Biochemist: The target is a Sel1 repeat family protein from Gammaproteobacteria: MNIRASFTAASLVALSLFMFELNASDFDKQQRPKVESESQNQLATMALSEAYYGDSAAQIEIGHRYLTGDGVEKDEKKAARWFEIAALDGDPEAQTQLALLYASGTGVNQNYSQAIVWLGKAAKQDHDDALDLLHWMSQAAH

The starting nanobody is: QVQLVESGGGLVQPGRSLRLSCAASGYLSSFNIAAWYRQAPGKQRELVASIISTGLTKYADSVKGRFTISRDNGKNTVYLQMNSLKPEDTAVYYCNVGSRSYWGQGTQVTVSS

Predicted complex (target, then binder):
Amino acid sequence: MNIRASFTAASLVALSLFMFELNASDFDKQQRPKVESESQNQLATMALSEAYYGDSAAQIEIGHRYLTGDGVEKDEKKAARWFEIAALDGDPEAQTQLALLYASGTGVNQNYSQAIVWLGKAAKQDHDDALDLLHWMSQAAH
Amino acid sequence: QVQLVESGGGLVQPGRSLRLSCAASGYLSSFNIAAWYRQAPGKQRELVASIISTGLTKYADSVKGRFTISRDNGKNTVYLQMNSLKPEDTAVYYCNVGSRSYWGQGTQVTVSS
């Protein structure tokens, strides 16, 4: 019976554990002040590493972590910077998040025109949230 | 899939307050837009208040200064604080979240003496 691929689930688990062990073998070189926040610090450290290597999903994740202080010290300017890096690469979710920061002046000076430009770029890629936000921002308050 | 549970409606006298809640289950990260709508008998559904994930809000003129929309950062919960309620606020109130127009069953608010 040859319905299984030659690349088995055990191989995928071993690869995942190996990647995890490589990160763990560096011994999170930072101090570990408390156990209950350690898993978020580990997740943030992994996301930051992947973001520095150009992974757009990781850049968006670390952007959100900086907005909320989850696993990193809260820093809205760093959040905007990471979203901008991914947005310049064309990621429509990052373009949407950067637009939201311009609309509210979070981490950047408030600029509604910039928000609409970035939403337009995401909307051209059929990003549903960008289309909804364009409608929201273009409507007069009632 | 996202499931919405609205709560907090009821029958109250004019001038009283109610707090509506909308909890989304199964969906965790990106409420980029959330809103409360209402529909009174014989009228079209109207926007009451909306909020985007960064905290910017919009209100219908009829509720400005009386109603406050808010959201819990890090949770999928949106609130509508309704103060100084009037009989014309009587309606079924609906929560709407996300880019896909998810709607709950609505919660009845009745303001009557």

Structural biologist: All the structures and binding outcomes we discuss are computed predictions, not measurements.

Biochemist: Numbering each chain sequentially, what does the binder replacement Ser50→Leu do?

Structural biologist: Ser50, in CDR2, hydrogen-bonds to the target's Trp136. The calculation strongly disfavors the variant and finds no reliable way to dock it. Leucine cannot make that bond and may be too bulky here, so serine stays.

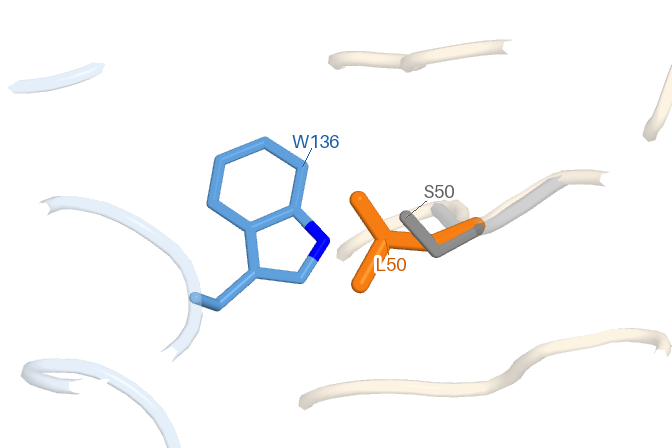
Ser50→Leu laid onto the parent's pose near Trp136, with the old side chain gray, the new one orange and target residues blue. Each close-up shows one of several predicted models, with close polar atoms joined by dashes; the text counts only contacts that most of the models share.

Biochemist: What about Thr54→Val, also in CDR2?

Structural biologist: Thr54 rests against the target's Leu100 and hydrogen-bonds to its Ser104. This variant is favored and becomes the parent sequence. Valine lies against both residues, although packing is lost between binder Asn32 and target Asp129, binder Ile52 and target Leu100, and binder Leu56 and target Ser104. A methyl in place of the hydroxyl probably suits the nonpolar surface around Leu100.

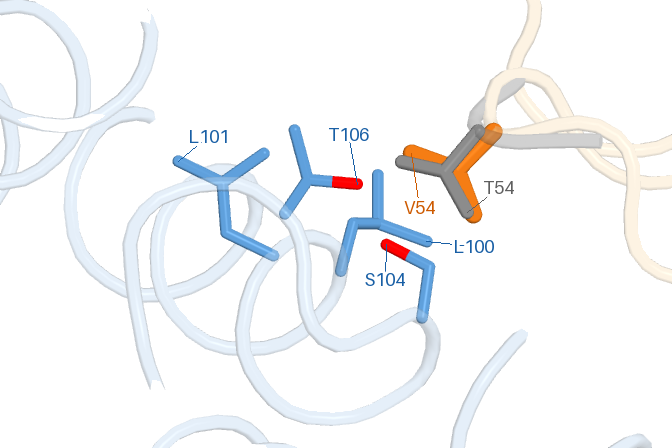
Thr54→Val with target residues Leu100, Leu101, Ser104 and Thr106.

Biochemist: And Ile52→Tyr in the same loop?

Structural biologist: Ile52 sits against the target's Leu133 and Trp136. Tyrosine is heavily disfavored, so the parent sequence stands. No dependable pose emerges; the large ring may not fit where a smaller aliphatic side chain does.

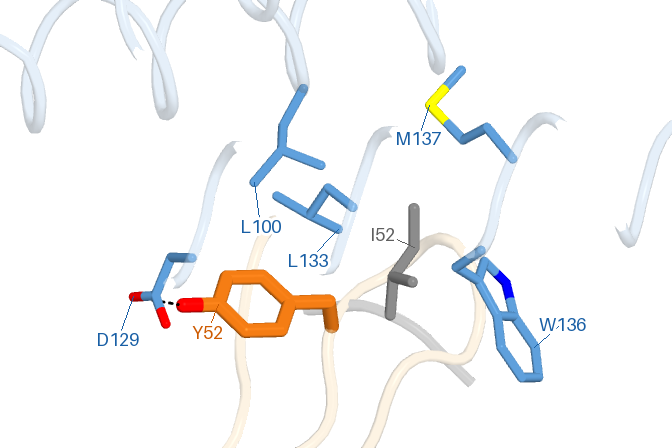
Ile52→Tyr with target residues Leu100, Leu133 and Trp136.

Biochemist: How does the neighboring Ser53→Leu fare?

Structural biologist: Ser53 only grazes the target's Leu100. The calculation disfavors leucine by a wide margin, and it is dropped. It brushes target Gln97, while binder Lys58 loses its hydrogen bond to the backbone of target Gln139. The added bulk may shift the loop, though these small contact changes hardly explain so large an effect.

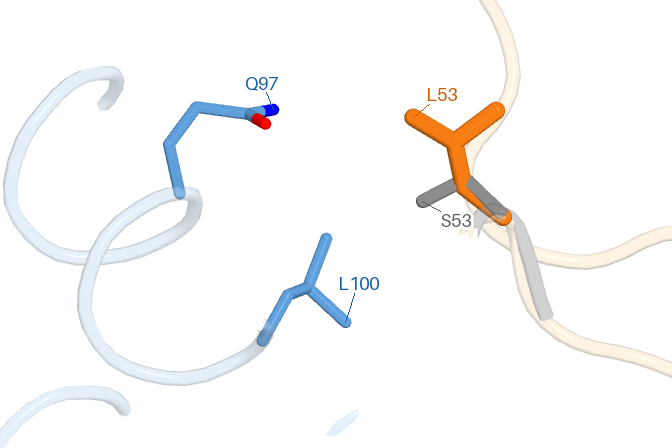
Ser53→Leu with target residues Gln97 and Leu100.

Biochemist: What happens with Ile33→Leu, Thr57→Lys and Arg100→Gly together?

Structural biologist: Ile33 in CDR1 contacts the target's Asp132, Leu133 and Trp136. Thr57 in CDR2 skims Trp136, and Arg100 in CDR3 forms a salt bridge with target Asp128. The variant is neither favored nor disfavored, and the parent sequence stays. Leu33 retains Asp132 and Trp136, Lys57 still skims Trp136, and Gly100 just reaches Asp132. The salt bridge seems dispensable, unless the other replacements offset its loss.

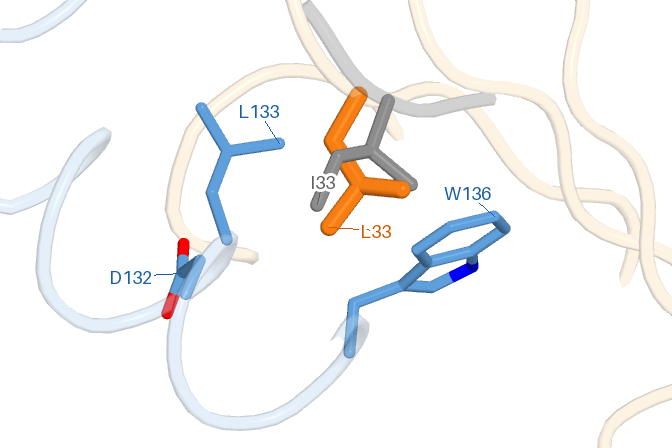
Ile33→Leu with target residues Asp132, Leu133 and Trp136.

Biochemist: And Ile33→Thr with Lys58→Asn and Arg100→Lys?

Structural biologist: Ile33 and Arg100 start with those same contacts. Lys58, in CDR2, leans on target Trp136 and hydrogen-bonds to the backbone of Trp136 and Gln139. This combination is strongly disfavored and set aside. Thr33 keeps only Leu133, Asn58 touches Trp136 without the backbone bonds, and Lys100 has no stable partner. A reduced hold around Trp136 is a plausible cause, but no single replacement can be blamed.

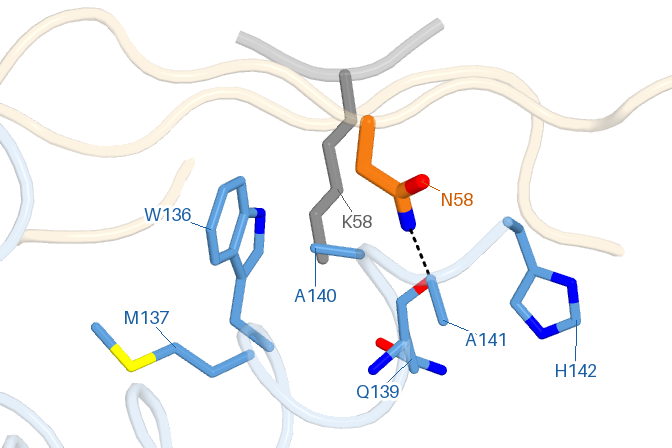
Lys58→Asn with target residues Trp136, Gln139 and Ala140.

Biochemist: What does Ile52→Leu do?

Structural biologist: Ile52 contacts the target's Leu133 and Trp136. The calculation favors leucine, which joins the parent sequence. It keeps both contacts and also reaches target Leu100. Its different branching probably fits this hydrophobic patch better, without tyrosine's bulk.

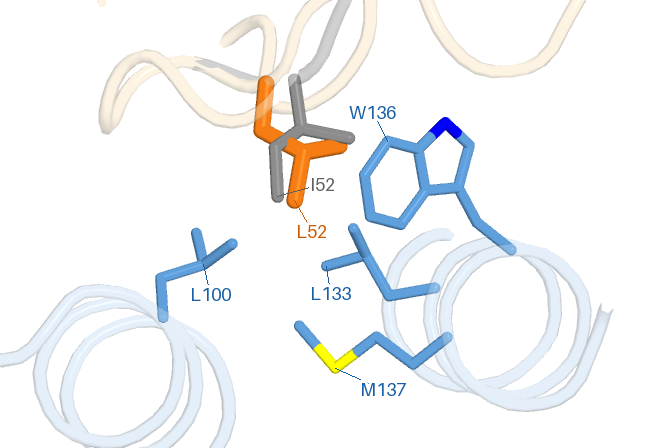
Ile52→Leu with target residues Leu100, Leu133, Trp136 and Met137.

Biochemist: How about Leu56→Met in CDR2?

Structural biologist: In the current parent sequence, Leu56 lies across the target's Ala103, Ser104 and Trp136. The calculation has no real preference, so leucine stays. Methionine preserves those contacts and adds target Tyr112, suggesting that either hydrophobic side chain serves and that an extra contact need not help.

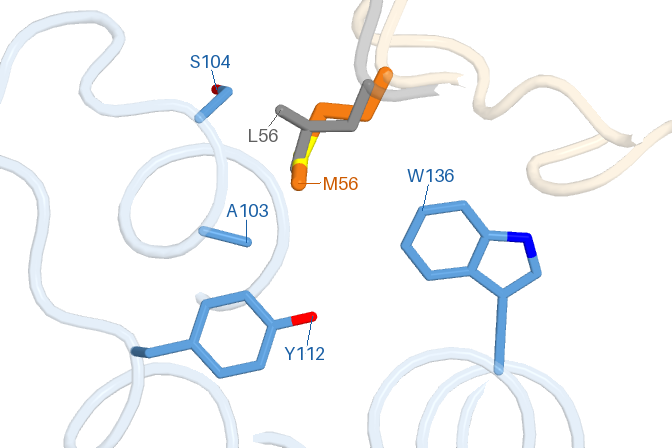
Leu56→Met with target residues Ala103, Ser104, Tyr112 and Trp136.

Biochemist: What of Ser30→Lys, Ile33→Val and Tyr59→Phe?

Structural biologist: Ser30 in CDR1 lightly touches target Asp129, as Tyr59 in CDR2 does target His142, while Ile33 meets Asp132, Leu133 and Trp136. The variant is disfavored and not kept. Lys30 and Phe59 make no lasting contact, and Val33 reaches only Leu133. That echoes Thr33 and hints that position 33 needs more reach, although neither variant isolates it.

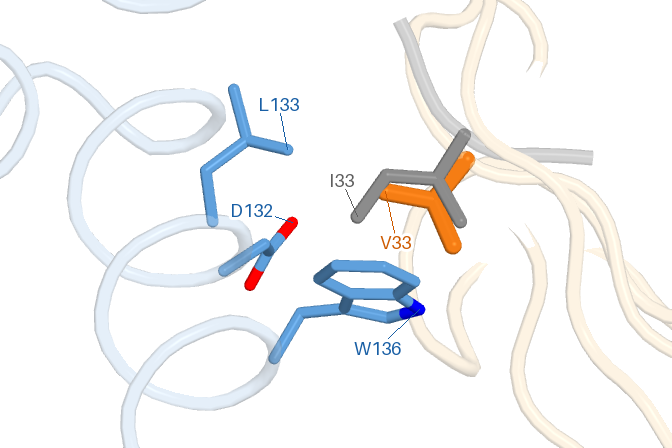
Ile33→Val with target residues Asp132, Leu133 and Trp136.

Biochemist: And Leu52→Thr?

Structural biologist: Leu52 spans the target's Leu100, Leu133 and Trp136. Threonine is disfavored by the calculation, so leucine remains. Only the Trp136 contact survives, presumably because a shorter, more polar side chain covers this patch poorly.

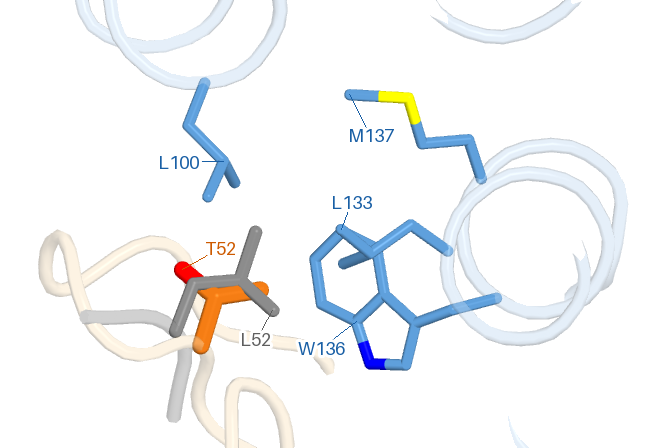
Leu52→Thr with target residues Leu100, Leu133 and Trp136.

Biochemist: What comes of combining Ser30→Lys, Leu56→Met and Lys58→Leu?

Structural biologist: Ser30 grazes target Asp129, and Leu56 covers Ala103, Ser104 and Trp136. Lys58 rests on Trp136 and bonds to the target backbone there and at Gln139. The calculation favors this variant, and all three replacements enter the parent sequence. Lys30 has no persistent contact, Met56 keeps leucine's partners, and Leu58 trades the hydrogen bonds for packing against Trp136, Gln139 and Ala140. Nonpolar contact along that helix may explain the gain, since Met56 alone makes little difference, but Leu58 is not tested by itself.

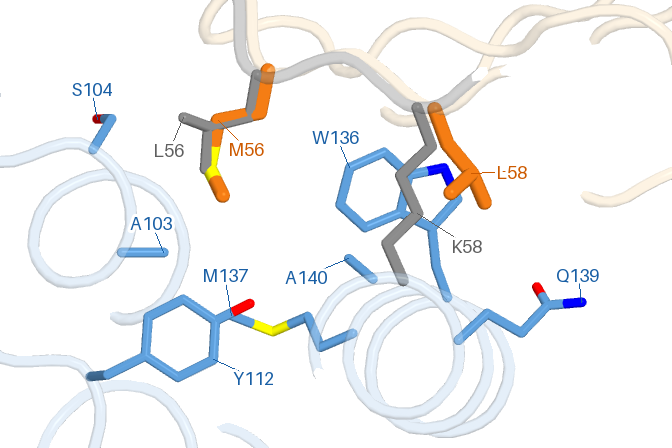
Lys58→Leu and Leu56→Met with target residues Ala103, Ser104, Trp136, Gln139 and Ala140.

Biochemist: How do Ser50→Asn, Ser53→Ala and Ser99→Gly fare?

Structural biologist: Ser50 hydrogen-bonds to target Trp136, Ser53 brushes Leu100, and Ser99 in CDR3 both touches and hydrogen-bonds to target Asp132. The variant is sharply disfavored, leaving the parent sequence unchanged. It cannot be placed with confidence. Disrupting the serines' hydrogen bonds could be responsible, but the effects cannot be separated.

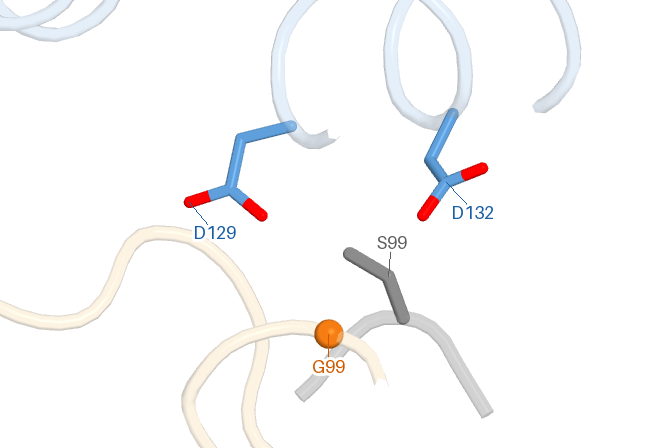
Ser99→Gly with target residues Asp129 and Asp132.

Biochemist: What about Ile33→Trp, Val54→Thr and Leu58→Ser?

Structural biologist: Ile33 meets the target's Asp132, Leu133 and Trp136; Val54 its Leu100 and Ser104; and Leu58 its Trp136, Gln139 and Ala140. The calculation strongly disfavors the set, and none is kept. With no trustworthy pose, I can only suggest that tryptophan crowds the interface while threonine and serine give up nonpolar contact.

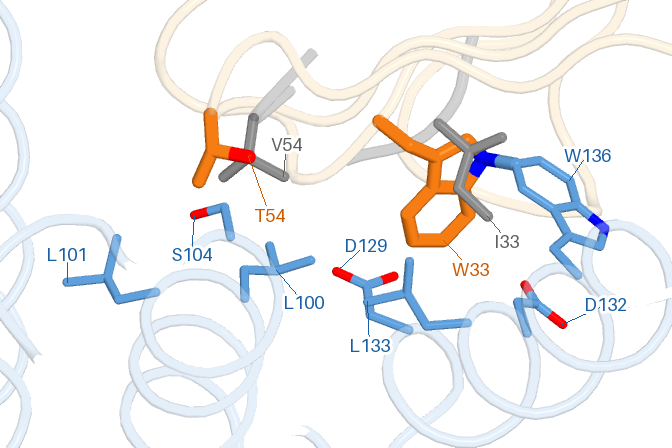
Ile33→Trp and Val54→Thr with target residues Leu100, Ser104, Asp132, Leu133 and Trp136.

Biochemist: And Asn32→Ser, Ser53→Asp and Leu58→Gly?

Structural biologist: Asn32, in CDR1, hydrogen-bonds to the target's Gln97 and Asp129 and lies against its Leu100 and Leu133. Ser53 skims Leu100, and Leu58 covers Trp136, Gln139 and Ala140. This variant is heavily disfavored and discarded. Its placement is uncertain, but serine may fall short of asparagine's partners, aspartate may bring charge near Leu100, and glycine has no side chain to pack.

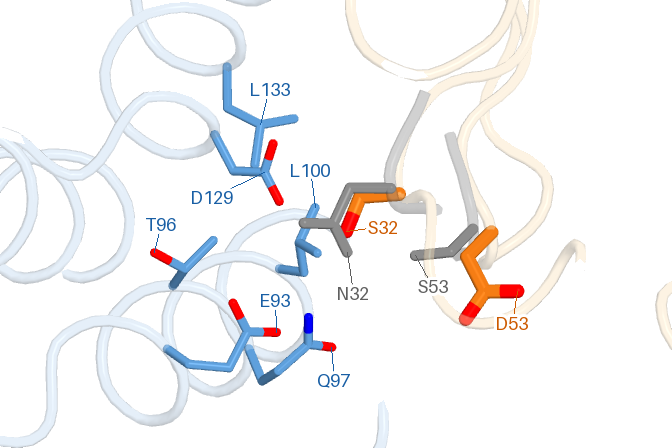
Asn32→Ser and Ser53→Asp laid onto the parent's pose, with target residues Gln97, Leu100, Asp129 and Leu133.

Biochemist: What do Leu52→Pro, Val54→Ile and Leu58→Ala do?

Structural biologist: Leu52 now contacts the target's Leu133 and Trp136, Val54 its Leu100 and Ser104, and Leu58 its Trp136, Gln139 and Ala140. The calculation disfavors the variant by a large margin, so the parent sequence holds. No convincing complex is predicted. Proline may distort CDR2, isoleucine may crowd its site and alanine may lose packing, in unknown proportions.

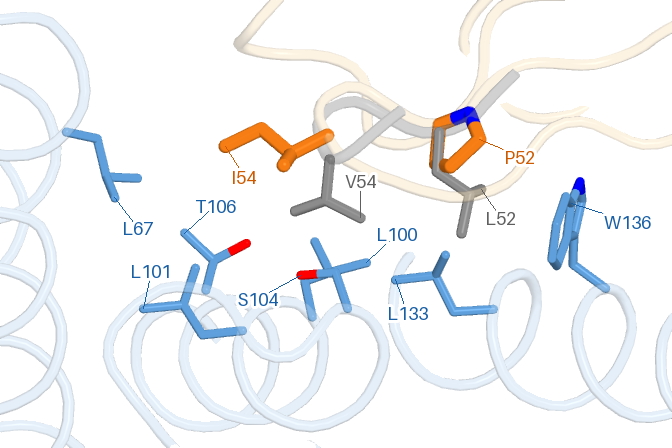
Val54→Ile and Leu52→Pro laid onto the parent's pose, with target residues Leu100, Ser104, Leu133 and Trp136.

Biochemist: Which design comes out best overall?

Structural biologist: The one carrying Ser30→Lys, Ile52→Leu, Thr54→Val, Leu56→Met and Lys58→Leu. It is strongly favored over the start, and its interface is predicted with moderate confidence. Its sequence is: QVQLVESGGGLVQPGRSLRLSCAASGYLSKFNIAAWYRQAPGKQRELVASILSVGMTLYADSVKGRFTISRDNGKNTVYLQMNSLKPEDTAVYYCNVGSRSYWGQGTQVTVSS

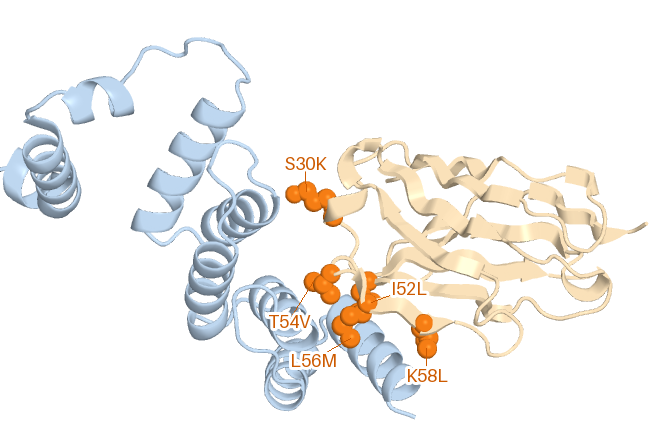
The whole final complex, with the target pale blue, the binder pale orange and side chains that differ from the start as orange spheres.

Biochemist: So what does this target want from a binder?

Structural biologist: The predictions favor medium-sized nonpolar side chains in CDR2, laid against the target's helices. That means leucine at binder position 52 against Leu133 and Trp136, valine at 54 against Leu100 and Ser104, and leucine or methionine at 56 across Ala103, Ser104 and Trp136. Combined replacements also point to leucine at 58 along Trp136, Gln139 and Ala140, and isoleucine, or perhaps leucine, at 33 reaching Asp132 and Trp136.

Around that core, the favored design keeps small hydrogen-bonding residues: binder Asn32 for target Gln97 and Asp129, Ser50 for Trp136, and Ser99 for Asp132. The predictions argue against leucine at 50 or 53 and against tyrosine or threonine at 52. Less certainly, because other replacements accompany them, they also disfavor shorter or much larger side chains at 33 and small ones at 58.